# Reading a minibinder's interface with a UspA domain

The target is a UspA domain-containing protein from Cyanobacteriota.

Target sequence: MFETVLLAIDHSSQTTETEAVGLQLARQHGSRVVLLSVVEEEEGSMHDPVAVTQLLEQARSRFEQAGLPCDVFERQGKPAFVIGDVADEINADVIVIGTRGITLEEDQHSTAARVIQLAPCPVLVVP

Starting minibinder: MIYKLELEKGILKIIAYDDKGKKVVEVKLENVSSAVLKPGKIIVTMEENDLKKKLVMKKEELQ

Folding the sequences together gives this model.
Amino acid sequence: MFETVLLAIDHSSQTTETEAVGLQLARQHGSRVVLLSVVEEEEGSMHDPVAVTQLLEQARSRFEQAGLPCDVFERQGKPAFVIGDVADEINADVIVIGTRGITLEEDQHSTAARVIQLAPCPVLVVP
Amino acid sequence: MIYKLELEKGILKIIAYDDKGKKVVEVKLENVSSAVLKPGKIIVTMEENDLKKKLVMKKEELQ
Repeated sequence: MFETVLLAIDHSSQTTETEAVGLQLARQHGSRVVLLSVVEEEEGSMHDPVAVTQLLEQARSRFEQAGLPCDVFERQGKPAFVIGDVADEINADVIVIGTRGITLEEDQHSTAARVIQLAPCPVLVVP
Repeated sequence: MIYKLELEKGILKIIAYDDKGKKVVEVKLENVSSAVLKPGKIIVTMEENDLKKKLVMKKEELQ
């Protein structure tokens, strides 16, 4: 169930916790890890492709230092659609994403809720 | 399909039966503190080393 893990990385304050969950899961199951960041088409924390590339490389470094070599994907588009498309492309068994502490029942317009709707696989949500 | 959730000592079994009562799916998850059956999906709360997370599975994904 956790052989290929897709971890969505952004500039949110909970990225550290999301990475910790993804790392622990991958170590427990010997998973293939793919890190994905989505460059948004408009202004926002993820709109600058240079900053997104730096964010991804920093996350890759943290995973490699923990003994987990991983692939990194950088894509442009709407986050939930891109995450779903990449999960299908790599045959991900699980998508790991954060929610900023908002419950799934309370925020049906969140990226996490949209990812759950569009995903081809289970979604592990880190509050 | 009919789904049953059996949780014991942190191990969750998700079992699906077809309309004739035949078991057609069985999934086993560890480190589970709770699980809820919702319309079209199953929400599993997992907790290990103080890291709490929720696994959301759509029922069609269990096949």

All structures and effects here are computed rather than measured, with each outcome resting on how a prediction rates the interface.

## The pairing strand and its flanking loops

The first mutant carries K52E, reversing the charge of a binder loop residue that only grazes the target's Pro127. Once it is made, the binder is predicted to grip about as tightly as its parent, the best design so far. Glu52 grazes the same proline, so charge seems to matter little here. The binder's Leu55 loses contact with target Pro122 at no apparent cost. Lys52 stays.

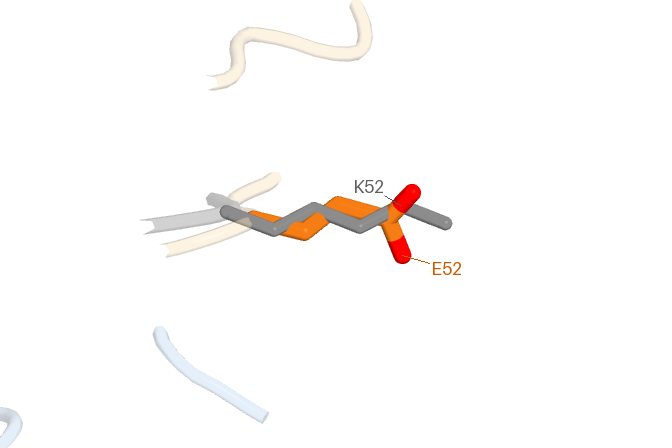
K52E, with the old side chain gray and the new one orange; target residues are blue in close-ups, but none is near enough to appear here. Throughout, dashed lines are the polar contacts of just the one model drawn; the description keeps to bonds found in a majority of the models.

K54D changes the binder's sixth strand, where Lys54 makes a backbone-to-backbone hydrogen bond with target Val125. The mutant's predicted affinity comes out behind the parent's, and it cannot be placed reliably on the target. Aspartate is a poor strand former, which may undermine the pairing.

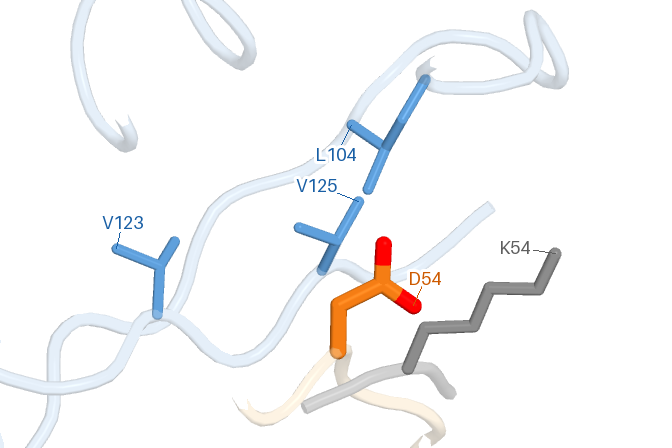
K54D laid onto the parent's pose, beside target Leu104, Val123 and Val125.

Farther along that strand, V56K replaces a valine that rests against target Ile116 and pairs backbones with target Val123. Following this mutation, the modelled complex is less stable. No dependable pose emerges, plausibly because a charged lysine is ill suited to the greasy spot that valine fills.

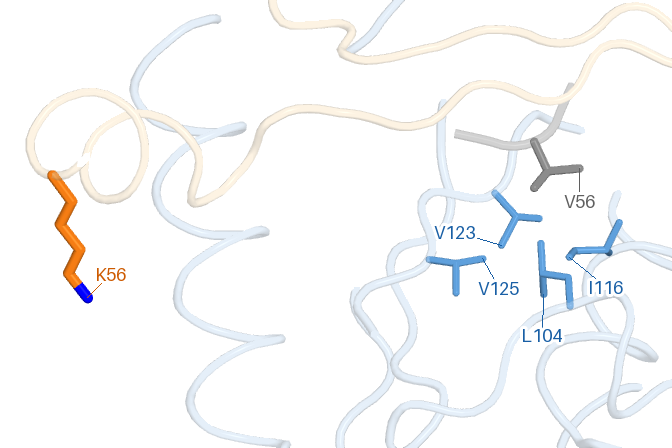
V56K overlaid on the parent's pose, with target Leu104, Ile116, Val123 and Val125.

E61R alters a loop glutamate that lies against the target's Cys121 and Pro122 and hydrogen bonds to the Cys121 backbone. The predicted interaction keeps roughly the parent's strength. Arg61 leans on target Pro120 instead, perhaps trading one modest contribution for another. Glu61 is retained.

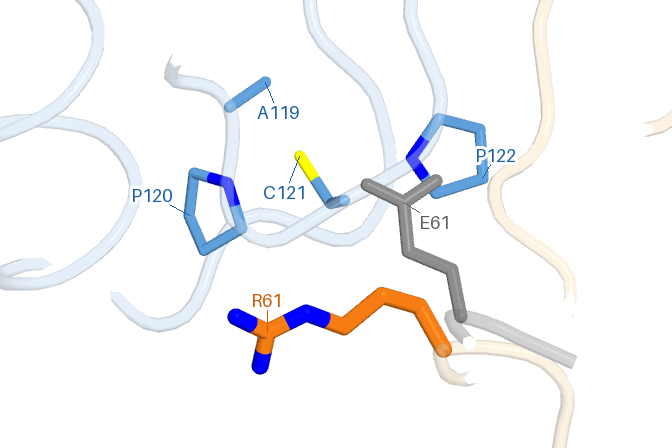
E61R near target Ala119, Pro120, Cys121 and Pro122.

K54I returns to the lysine whose backbone pairs with target Val125. Introducing it increases the binder's predicted affinity. Ile54 keeps the backbone bond and adds side-chain contact with target Pro127. Nearby, binder Lys52 settles against Pro127 too, and binder Lys53 hydrogen bonds to target Gln24, although Leu55 slips off target Pro122. Isoleucine is branched near the backbone and favors strands, so it probably steadies the pairing while covering the proline. This mutant becomes the parent.

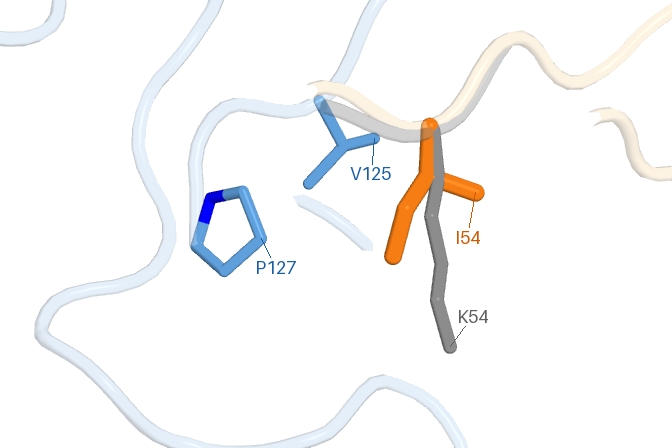
K54I with target Val125 and Pro127.

I54N swaps that isoleucine, in contact with target Val125 and Pro127, for a polar residue of similar size. With this change, the binder is expected to hold the target more loosely than the parent does. The backbone bond survives, but binder residues 52 and 54 both lose their packing against Pro127. Together with the aspartate result, this suggests a preference for a nonpolar strand former. Ile54 stays.

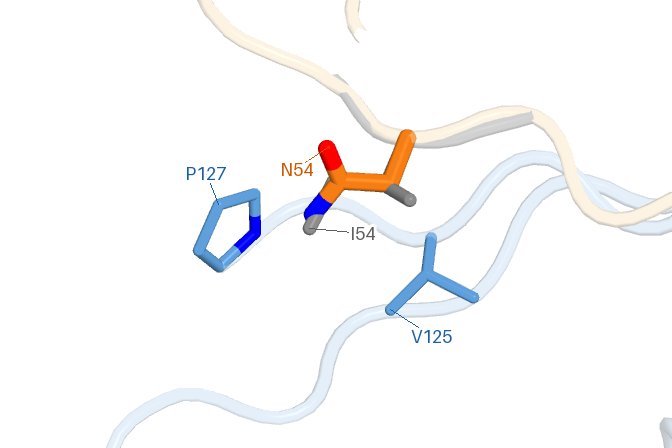
I54N with target Val125 and Pro127.

## The loop beside the target's helix

E48G removes the side chain of binder Glu48, which lies against target Gln24 and hydrogen bonds to it through its own backbone. Set against the parent, the mutant's predicted affinity comes out far behind, with no trustworthy pose. Glycine offers little surface to the helix and adds flexibility, either of which could unsettle this loop.

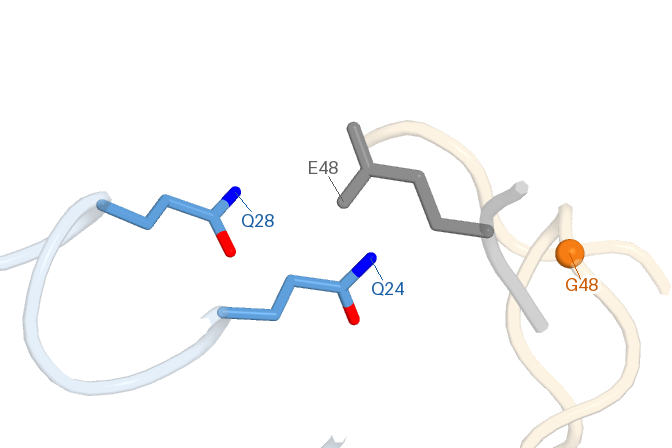
E48G laid onto the parent's pose, facing target Gln24 and Gln28.

In the same loop, K53P replaces a lysine that touches the target's Val21 and Leu124 and hydrogen bonds to its Gln24. Following the mutation, the complex is predicted to be more stable. Pro53 gives up the hydrogen bond, keeps both nonpolar contacts and adds target Val126. Its ring likely suits this hydrophobic patch and may stiffen the loop.

Other contacts shift as well. The binder's Leu51, Leu55 and Lys58 gain packing against target Glu17, Pro122 and Gln117, respectively, while its Glu48, Leu51 and Lys52 ease away from target Gln24, Ala20 and Pro127. The parent is now K53P/K54I.

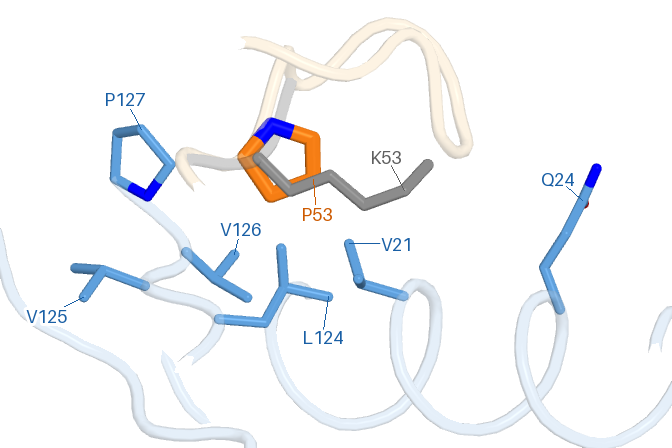
K53P among target Val21, Gln24, Leu124, Val125, Val126 and Pro127.

## Around the target's Pro122 and N-terminus

L55R puts arginine in the pairing strand, where binder Leu55 nestles against target Pro122 and Leu124. The modelled interaction loses a great deal of strength against the parent, and no convincing docking is found. A long, charged side chain is probably hard to accommodate on this nonpolar surface.

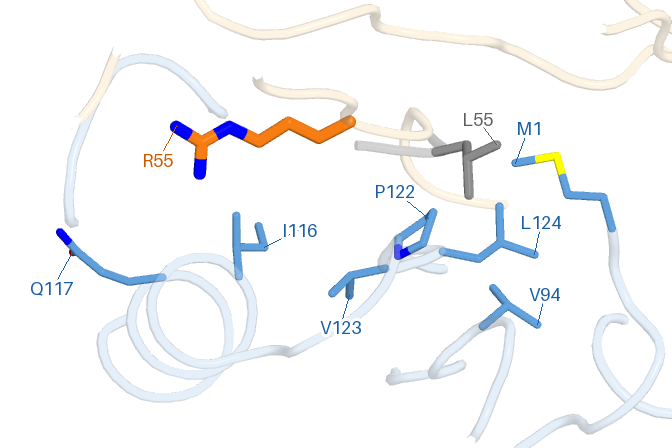
L55R overlaid on the parent's pose, with target residues including Val94, Pro122 and Leu124.

L29N changes the binder's third strand, where Leu29 sits against the target's Met1 and Phe2. Introducing it sharply decreases predicted affinity. Asn29 only brushes Met1 and no longer reaches Phe2, suggesting that a polar amide cannot stand in for leucine beside these oily residues.

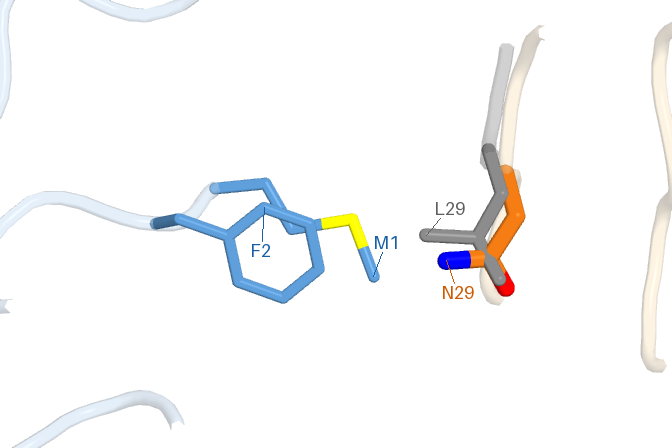
L29N beside target Met1 and Phe2.

L29R gives the same position, facing target Met1 and Phe2, a longer, charged side chain. Once it is made, the binder is predicted to grip far more loosely than the parent. Arg29 merely skims target Met1, Phe2 and Pro122, while binder Pro53 and Lys58 lose their packing against target Val126 and Gln117. Extra reach apparently does not replace a snug hydrophobic fit, and Leu29 stays.

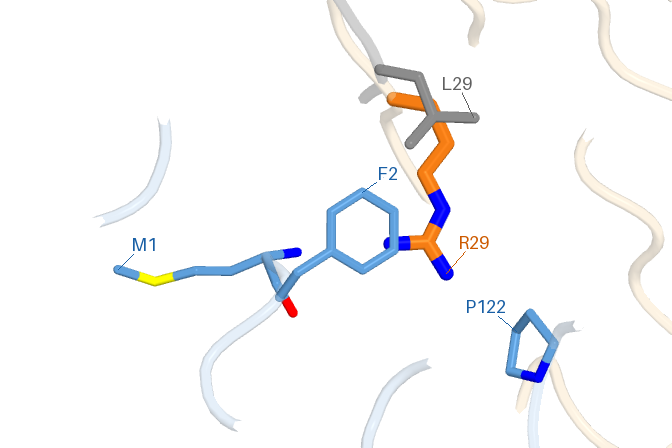
L29R with target Met1, Phe2 and Pro122.

L55V shortens the leucine that meets target Pro122 and Leu124, keeping it nonpolar. Its computed affinity comes out far behind the parent's, and its placement on the target is uncertain. Since valine is both hydrophobic and comfortable in strands, leucine's length and shape seem to matter too. Leu55 stays.

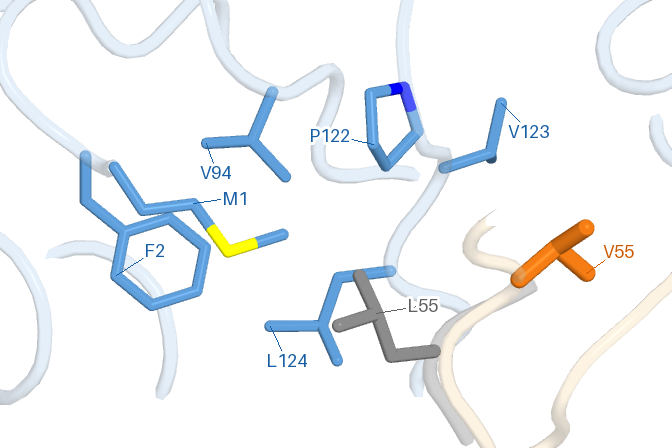
L55V laid onto the parent's pose, with target residues including Met1, Phe2, Pro122 and Leu124.

## The helix face and the rim of the interface

L51H replaces a binder loop leucine that rests on the target helix at Glu17 and Val21. Following the swap, the predicted complex is less stable. His51 touches the same two residues, so the contacts alone do not explain the drop, though a more polar ring may be a poorer partner for valine. Leu51 is kept.

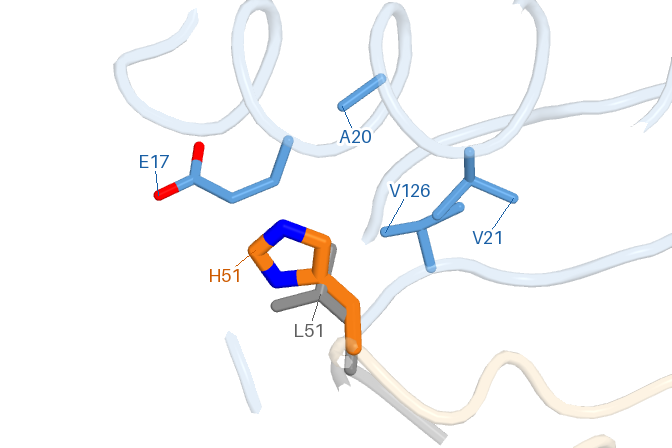
L51H with target Glu17, Ala20, Val21 and Val126.

E48I revisits binder Glu48, which in the current parent makes only glancing contact with target Val21, Gln24, Leu25 and Gln28. The predicted interaction gains strength over the parent. Ile48 packs against Val21 and Gln24, and three other contacts appear: binder Val27 meets target Met1, binder Glu30 hydrogen bonds to target Gln28, and binder Asn49 hydrogen bonds to the backbone of target Ala20. A substantial nonpolar side chain probably seats the loop on the helix in a way that glutamate and glycine cannot. E48I joins the parent.

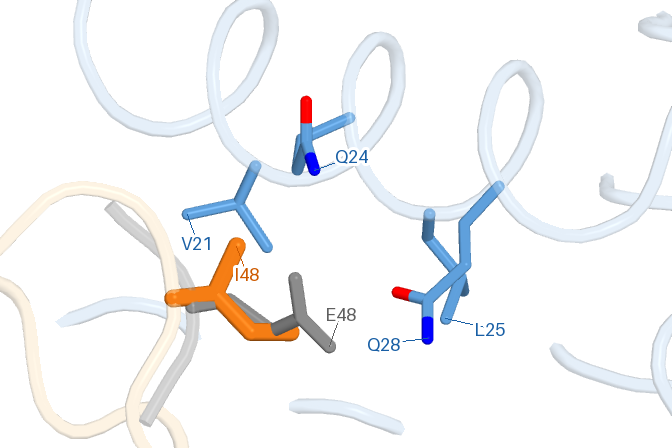
E48I facing target Val21, Gln24, Leu25 and Gln28.

K41N changes a lysine on the binder's fifth strand that has no persistent contact with the target. Introducing it leaves predicted affinity essentially unchanged. Asn41 finds no lasting partner either, which likely explains the indifference. Lys41 remains.

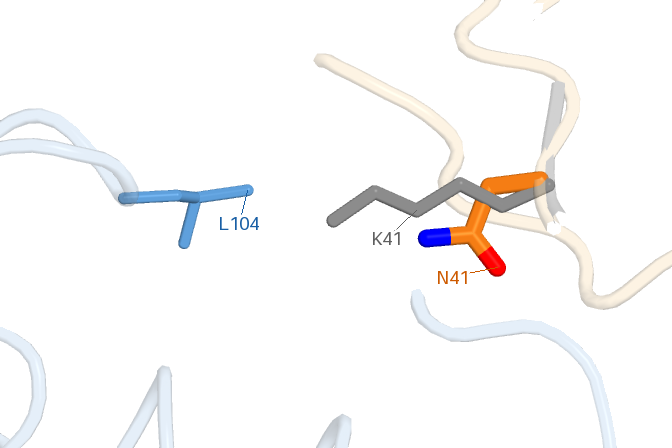
K41N with target Leu104.

I48L rearranges the branching of the side chain lying against target Val21 and Gln24. With leucine in place, the binder is expected to grip about as tightly as the parent. Leu48 keeps both contacts, while binder Asn49 switches its hydrogen bonding from target Ala20 to Gln24 and its packing the other way. Nonpolar bulk appears to count for more than exact shape here, in contrast to position 55. Ile48 stays.

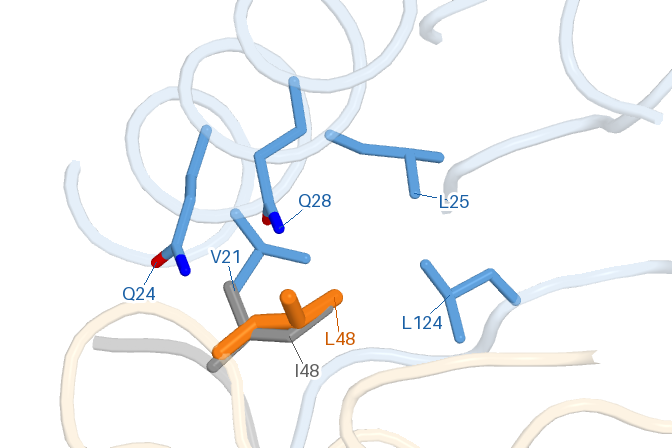
I48L with target Val21, Gln24, Leu25, Gln28 and Leu124.

## The interface as a whole

The best design of the series is E48I/K53P/K54I. It is predicted to bind far better than the starting minibinder, and its interface is modelled with confidence.

Final sequence: MIYKLELEKGILKIIAYDDKGKKVVEVKLENVSSAVLKPGKIIVTMEINDLKPILVMKKEELQ

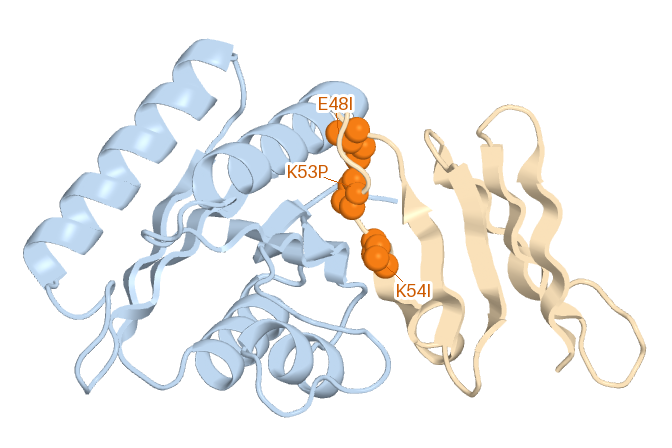
The final complex, with the target pale blue, the binder pale orange and the side chains that differ from the start shown as orange spheres.

The predictions favor a binder strand that pairs with the target's Val123 and Val125 through the backbones of binder positions 56 and 54. Nonpolar strand formers do best among those tried, with valine at 56 and isoleucine at 54. Between them, position 55 favors leucine against target Pro122 and Leu124, and another leucine, at binder position 29, covers target Met1 and Phe2.

Along the target helix, the predictions favor a loop that gathers nonpolar side chains around target Val21: isoleucine or leucine at 48, leucine at 51 and proline at 53. Polar contacts border this core. Binder Glu30 and Asn31 hydrogen bond to target Gln28, binder Lys38 forms a salt bridge with target Glu105, and binder Lys58 reaches the backbone of target Ile116, Gln117 and Ala119, though no mutant tests these residues directly.

Binder positions 41, 52 and 61 tolerate the substitutions tried. The changes to avoid, as far as the predictions go, are polar or charged residues at the hydrophobic contacts, aspartate or asparagine at 54, valine in place of leucine at 55, and glycine at 48.